Designing a minibinder against phosphatidylethanolamine/phosphatidyl-N-methylethanolamine N-methyltransferase

Target sequence: MKKPRLDDEVRFLRSWIEKPLHMGAVMPSGKLLARTMAHYVDVDSDAPVVELGPGTGAITSALIERGVDQKRLVLVEYNPGFCALLRDRYPQAKVVQGDAYRLRDTLWNVLSAPASAVVSGLPLVTKPMLTRLRLIRDAFTALAPGAPFVQFTYAVVPPIPKSLPGVSTEASERIWMNLPPARVWVYRKD

Starting binder sequence: SETERAIARVAKRAREKIAAGEFTPADFAKTTIQFQYLVLLKHPDATDAEVNQYVAGYYRDKVINQ

Modelled complex:
Amino acid sequence: MKKPRLDDEVRFLRSWIEKPLHMGAVMPSGKLLARTMAHYVDVDSDAPVVELGPGTGAITSALIERGVDQKRLVLVEYNPGFCALLRDRYPQAKVVQGDAYRLRDTLWNVLSAPASAVVSGLPLVTKPMLTRLRLIRDAFTALAPGAPFVQFTYAVVPPIPKSLPGVSTEASERIWMNLPPARVWVYRKD
Amino acid sequence: SETERAIARVAKRAREKIAAGEFTPADFAKTTIQFQYLVLLKHPDATDAEVNQYVAGYYRDKVINQ
């Protein structure tokens, strides 16, 4: 599954520009992206859900709205101001102040069970490839078998290549109502 | 191990494409990233330099000099 056809995205963008507002911005920007990311998370599990870089909690709120019990949430945030905000806003969640790019160390002795999802709000495409590969390796170490690493990007290419050995990849449709438009990428260890 | 089998498969595919005259710069980039990921699985504490050193070795020993 997946569909990396640049031609299709260019055709869609051209059509959207030529008929602007026909399909209008019906939903607030950012909410649809957050809901799309939350869609890939199993709500029927008791296992932890790890969120990387939640910031003010837009994705966090979408996870809860979808039905993820707040007690399952493990929020990894570097910024102490955001950590304080998150602890206040989500008192049942576990907020871990730490570097998401040192994920193995940051999650040391944190998870009660393998995670059912890792959801990333990090700007991964700004990082060197080896940094991205280390992050997904460490995410898979924290994840239960078959559980997803969920990442979005504004770029037209996947933030982590689709060709990693033993890793299957899925992508959402591009979310044109987001500003800027975004796509959700889902990676699972086979 | 599965990681070692995956290294062998990636190397074999690279050798096949080279023999066929079909190994492009895009194939090189893809193969390099695949090896980098597999090195990170096999050597969890490797630095960036050590990772790339292992990858160069795989090209030398398993792709070129096989």

All structures and binding changes described here are computed predictions, not laboratory measurements.

1. What happens if the binder takes V10W, Y37L and L41E together? V10 only grazes the target's P165, Y37 lies against its L133, R137, L164 and V167, and L41 rests on its R137. Predicted affinity decreases sharply, and the starting sequence remains the working design. The variant cannot be placed reliably on the target. Shrinking Y37 may leave a hydrophobic patch poorly covered, but the bulky tryptophan or the new charge could also be responsible.

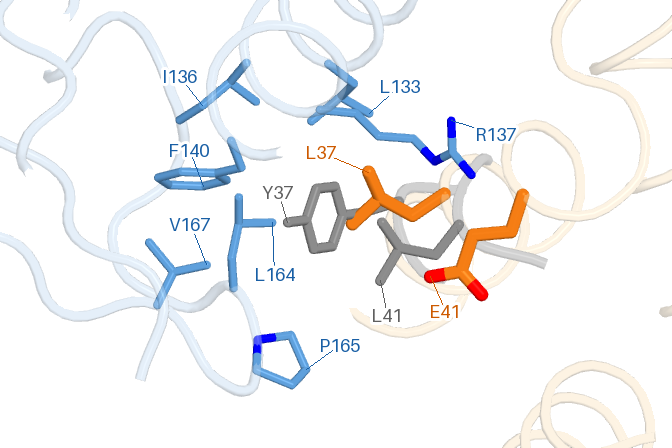
Y37L and L41E near the target's L133, R137, L164 and V167, with old side chains gray, new ones orange and target residues blue. In every panel, a dashed line is a polar contact in that particular model; only those that persist from model to model count as bonds in the text.

2. How does the binder respond to A6G, Y37F and L40F? A6 just reaches the target's P165, Y37 covers the patch around L133, and L40 touches L133 and R134 while making a backbone hydrogen bond to R137. The set is predicted to weaken binding greatly and is discarded. F37 adds contacts with the target's I136 and F140, and F40 with L130. However, the binder's L41 shifts from R137 to K189, and its V51 loses L130. The larger residue at 40 may disturb the fit, or glycine may loosen the first helix.

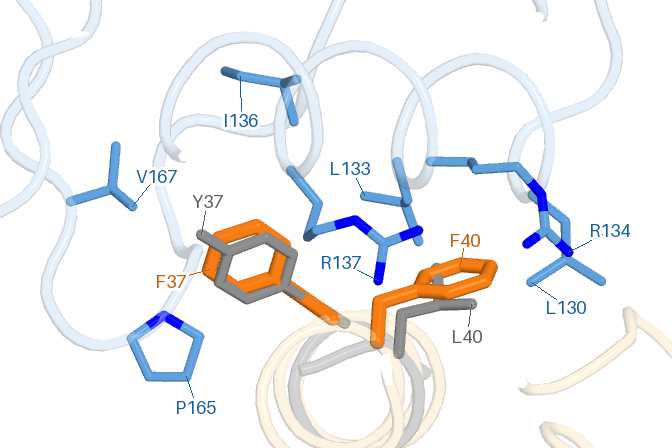
Y37F and L40F beside the target's L130, L133, R134, I136 and R137.

3. What about T3I and Y59F, in the binder's first and third helices, where neither original residue has a lasting contact with the target? Predicted affinity is higher, and both mutations enter the working design. The new residues also stay off the target, so contacts do not explain the gain. Each mutation removes a hydroxyl and makes the side chain more hydrophobic, which might help the binder's own helices fit together.

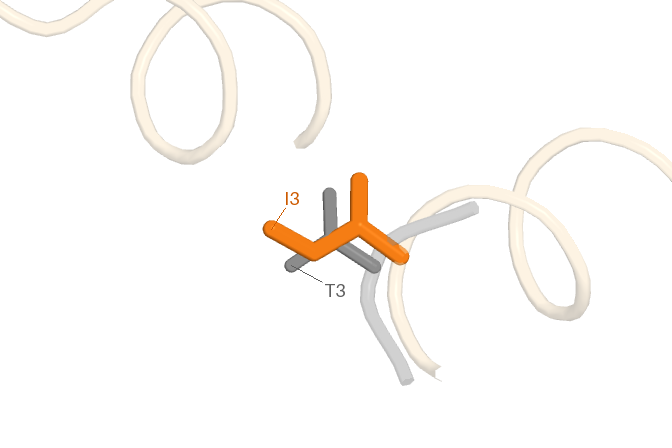
T3I, with no target residue close enough to be drawn.

4. Where do Q36S, Y37K and L40I lead? These binder residues share a face of the second helix, with Q36 against the target's L130, and Y37 and L40 meeting at its L133. They are predicted to diminish binding severely, so the working design stands. No dependable bound arrangement emerges. Lysine at 37 would bring a positive charge to a hydrophobic patch beside the target's R137, a plausible problem, though the other mutations may contribute.

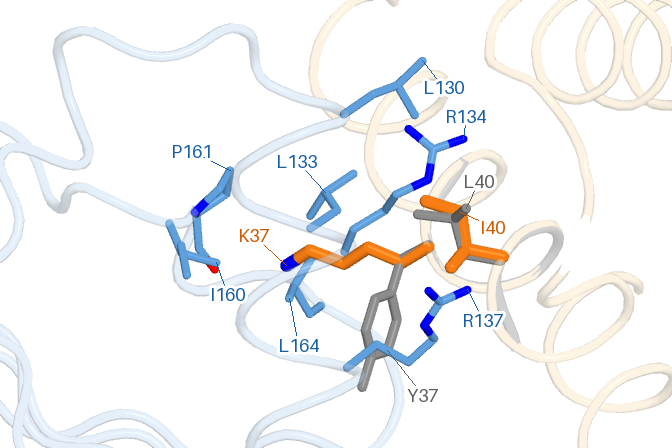
Y37K and L40I, overlaid on the working design's pose, near the target's L133, R134, R137 and L164.

5. Suppose the chemistry stays similar and the shapes change, with L40V, L41I and D48E? The binder's L40 and L41 sit along the target's L133, R134 and R137, while D48 touches L130 and forms a salt bridge with R134. Predicted affinity is lower, and the mutations are dropped. V40 and I41 still meet the target, but E48 loses the salt bridge. The binder's Q36 also leaves L130, and P44 loses its backbone hydrogen bond to R137. Glutamate may be too long for the pairing, and valine and isoleucine suit a helix less well than leucine.

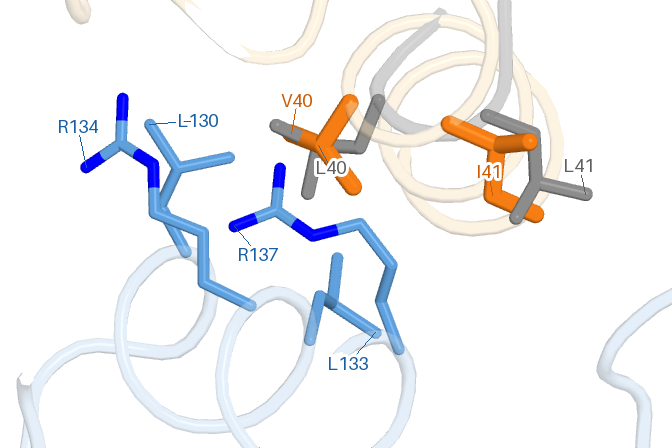
L40V and L41I alongside the target's L130, L133, R134 and R137.

6. What follows from Q36R, Y37S and N52H? The binder's Q36 leans on the target's L130, N52 brushes that same leucine, and Y37 spans L133, R137, L164 and V167. The design is predicted to be very harmful to binding and is set aside. Its position on the target is uncertain. Serine would probably leave most of the tyrosine's space empty, and arginine would add positive charge near the target's R134, but these effects cannot be separated.

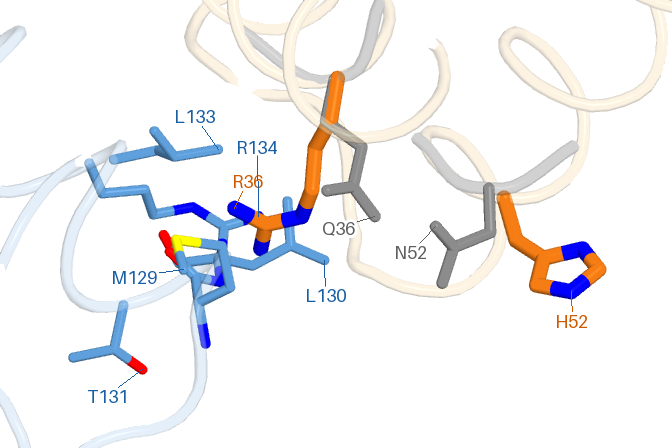
N52H and Q36R, overlaid on the working design's pose, near the target's M129, L130 and R134.

7. What do I33P and L38I do in the binder's second helix? I33 nestles against the target's M129, L133 and P161, and L38 against its P165. Predicted affinity decreases steeply, and neither mutation is kept. I38 still touches P165, but P33 no longer reaches L133, and the binder's K30 loses the target's S163. Proline lacks the backbone NH that a helix needs for hydrogen bonding, so distortion of this helix is a likely explanation.

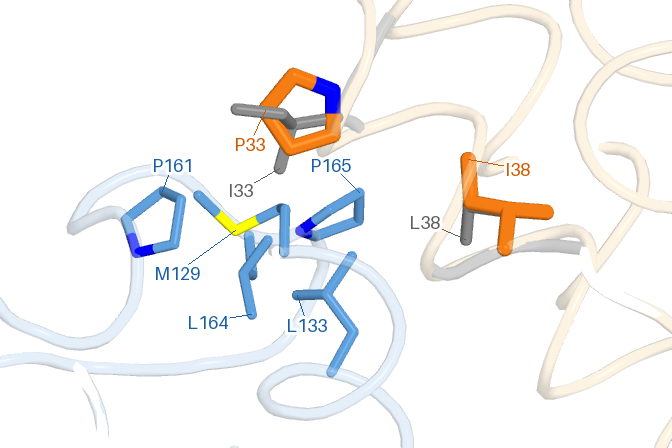
I33P and L38I by the target's M129, L133, P161 and P165.

8. How do L41D, P44A and D48S fare? The binder's L41 rests on the target's R137, P44 makes a backbone hydrogen bond to that arginine, and D48 touches L130 and pairs with R134. The combination is predicted to weaken binding and is not adopted. A44 keeps the backbone bond, while D41 trades R137 for a salt bridge with the target's K189. S48 offers R134 only a neutral hydrogen bond, and both it and the binder's V51 are out of contact with L130. The new salt bridge apparently does not repay these losses.

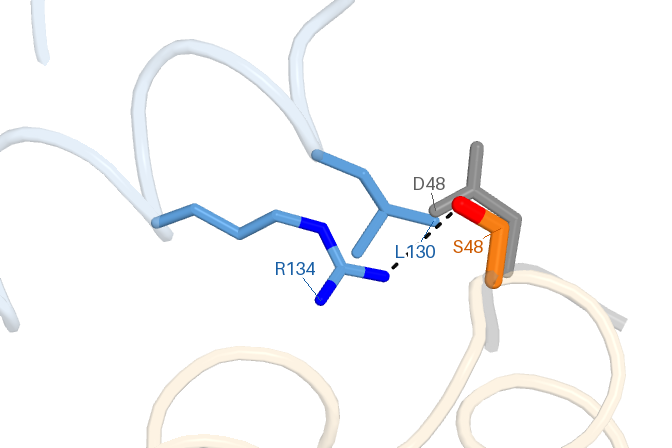
D48S next to the target's L130 and R134.

9. What if Q36R is combined with P44F and D45N? Q36 contacts the target's L130, while in the binder's loop P44 bonds through the backbone to R137 and D45 forms a salt bridge with R104. Predicted affinity is far lower, leaving the working design unchanged. The complex is too uncertain for its contacts to be read. Neutral asparagine cannot form the salt bridge, and Q36R also appeared in design 6, so either could underlie the loss, as could the new ring.

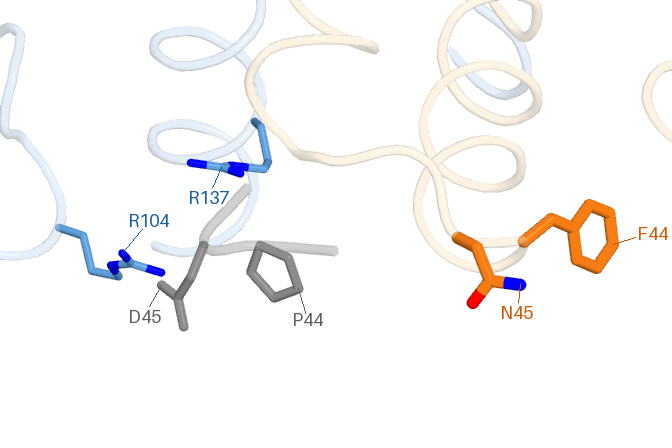
P44F and D45N, overlaid on the working design's pose, near the target's R104 and R137.

10. And A29R with P44Y? The binder's A29 has no persistent target contact, and P44 has only its backbone hydrogen bond to R137. This pair is predicted to boost binding and joins the working design. Y44 keeps the backbone bond, lies against the target's R104, R137 and D138, and hydrogen bonds to R104 and D138. R29 stays clear of the target. A ring with a hydroxyl could suit this charged patch, but the comparison cannot say which mutation matters.

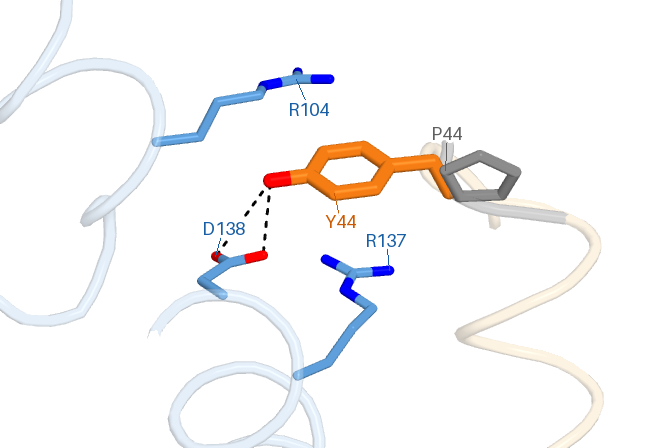
P44Y among the target's R104, R137 and D138.

11. What happens when Y44P restores the proline, alongside Y58L? The binder's Y44 engages the target's R104, R137 and D138, whereas Y58 makes no regular contact. The change is predicted to be harmless but brings no gain, so the working design keeps both tyrosines. P44 retains only the backbone bond to R137, and L58 stays off the target. Unless Y58L compensates, the extra contacts of Y44 seem to be worth little.

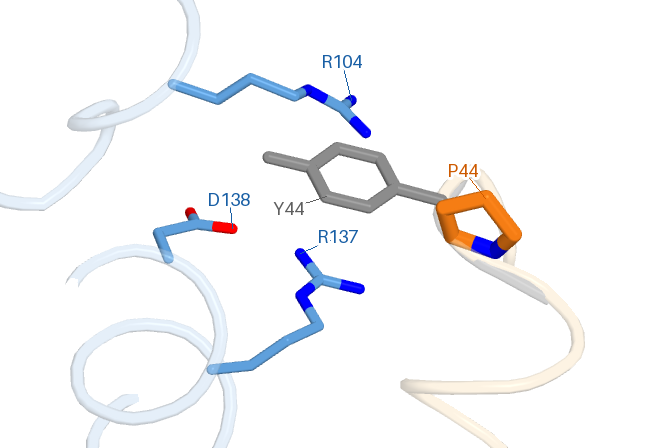
Y44P near the target's R104, R137 and D138.

12. Is the answer different if Y44P comes with R5K? R5, in the binder's first helix, has no stable hold on the target, and Y44 has the same partners as before. Predicted affinity is essentially unchanged, and the working design stays. K5 gains no contact, and P44 again keeps just the backbone bond. This strengthens the inference that Y44 is dispensable and that A29R may have driven the gain in design 10.

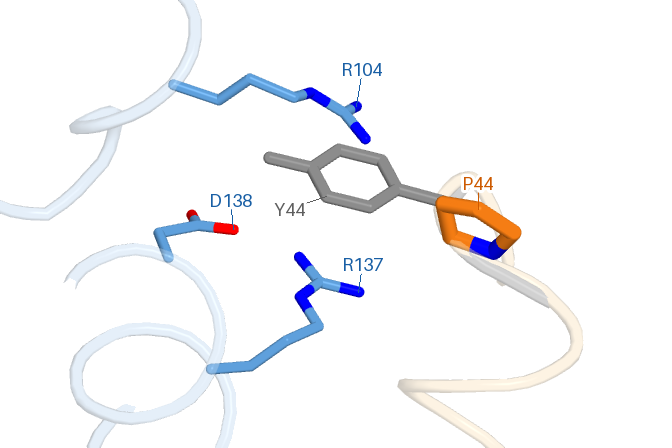
Y44P shown with the target's R104, R137 and D138.

13. What comes of K30E and L38M? The binder's K30 sits against the target's S163, and L38 against P165 in the same target loop. They are predicted to diminish binding greatly and are left behind. The variant finds no convincing placement. Reversing the charge at 30 or putting flexible methionine at 38 may unsettle the grip on this loop, although the former contacts alone do not explain so large a loss.

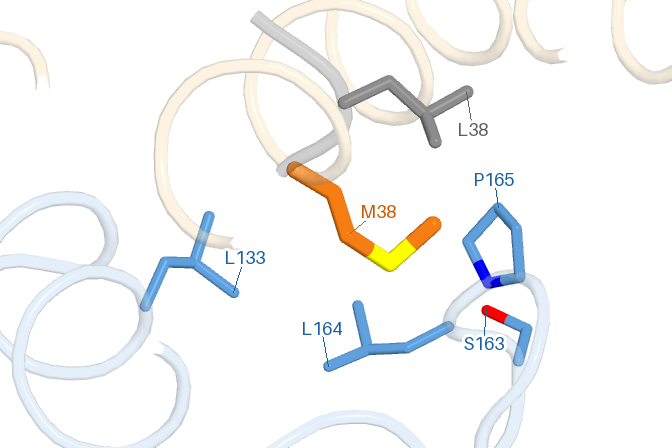
L38M, overlaid on the working design's pose, near the target's S163, L164 and P165.

14. How about Q36M and L41I, at binder residues that touch the target's L130 and R137 respectively? Predicted affinity decreases markedly, so neither is retained. The bound geometry is unresolved. Design 5 carried I41 and still docked, which casts more suspicion on Q36M, though the backgrounds differ. Methionine might seem a natural partner for leucine, but glutamine's polar tip may matter in a way its contacts do not reveal.

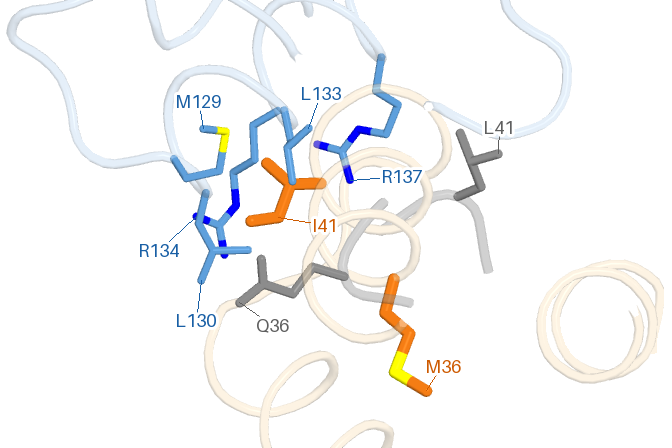
Q36M and L41I, overlaid on the working design's pose, near the target's L130, R134 and R137.

15. What results from R5K, F28H and Y44P together? The binder's R5 and F28 have no consistent target contacts, while Y44 meets R104, R137 and D138. The trio is predicted to strengthen binding and is carried into the working design. P44 keeps the backbone bond to R137, and neither K5 nor H28 engages the target. Design 12 differs only in lacking F28H, so the histidine appears responsible in this background. Contacts offer no explanation, and it may act through the binder's own fold.

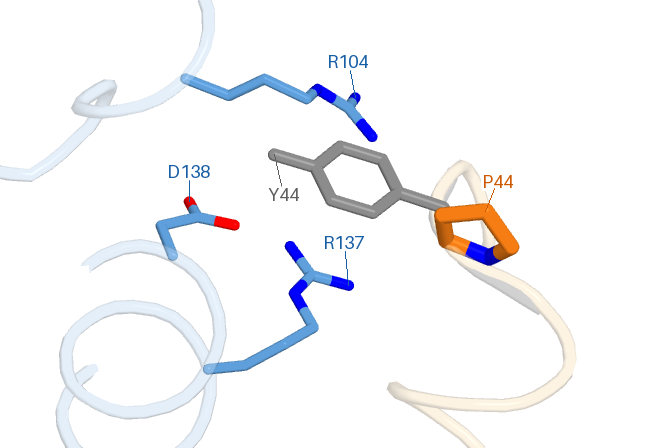
Y44P beside the target's R104, R137 and D138.

16. What do D45E and A46T do in the binder's loop? D45 forms a salt bridge with the target's R104, and A46 makes a backbone hydrogen bond to R134. Predicted affinity stays about level, and the working design is unaltered. E45 and T46 preserve both interactions. The loop probably has enough freedom to accommodate a longer acid, and a backbone bond need not depend on the side chain.

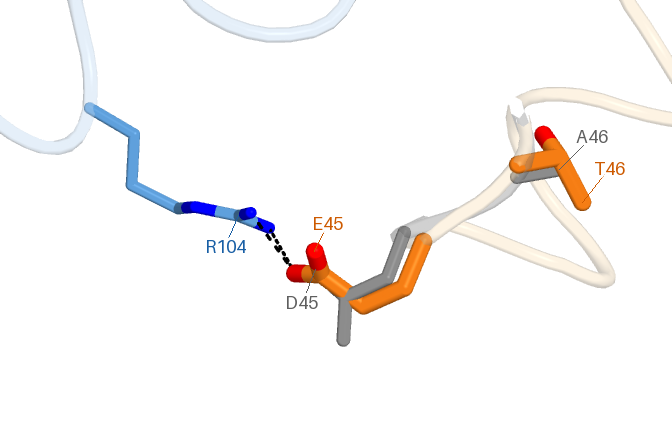
D45E and A46T near the target's R104.

17. What is the effect of L40V with D48K? The binder's L40 lies against the target's L133 and R134, and D48 touches L130 while pairing with R134. These mutations are predicted to be harmful to binding and are not kept. V40 holds its contacts, but K48 loses the salt bridge and places a positive charge near R134. The binder's Q36 also slips off L130, as it did with V40 in design 5. Both charge repulsion and a poorer fit at 40 could contribute.

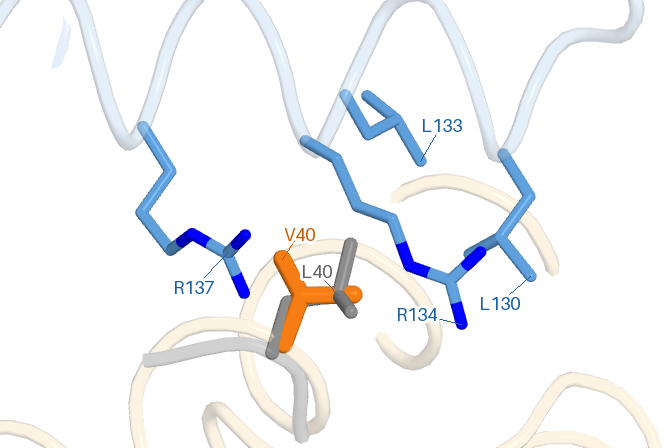
L40V by the target's L130, L133, R134 and R137.

The best design overall is design 15, which carries T3I, R5K, F28H, A29R and Y59F, with proline restored at 44. Its interface is modelled with confidence, and its predicted affinity is much higher than that of the starting binder.

Final binder sequence: SEIEKAIARVAKRAREKIAAGEFTPADHRKTTIQFQYLVLLKHPDATDAEVNQYVAGYFRDKVINQ

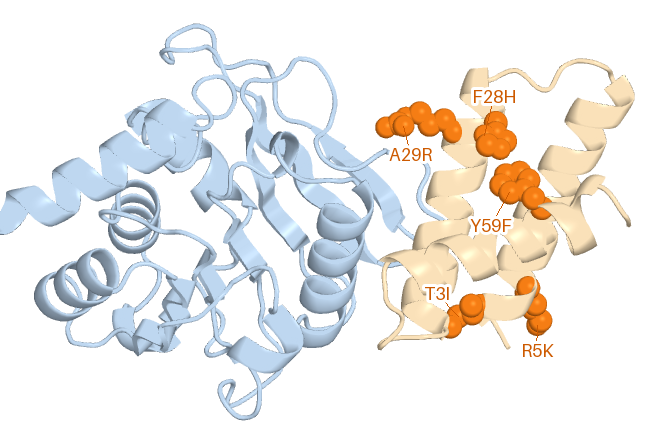
The whole final complex, with the target pale blue, the binder pale orange and side chains that differ from the start as orange spheres.

So what does this target want from a binder? The predictions favor an unbroken second helix with hydrophobic side chains on its binding face: I33 against the target's M129, L133 and P161, Y37 against L133, L164 and V167, L38 against P165, L40 against L133 and R134, and L41 against R137. The binder's K30 and Q34 meet the target's S163, with Q34 hydrogen bonding to its backbone, while Q36 and V51 cover L130. Every design that replaced Q36 or Y37 was predicted to bind far more weakly, although each carried other mutations.

Around that core, the predictions favor acids facing the target's arginines: aspartate or glutamate at binder position 45 for R104, and specifically aspartate at 48 for R134. Positions 44 and 46 bond through the backbone to R137 and R134 and allow some variety. The predictions argue against proline at 33, swapping the leucines at 40 and 41, or giving up the salt bridge at 48. None of the retained mutations steadily touches the target, so the favored approach is to preserve this binding face and refine the binder around it.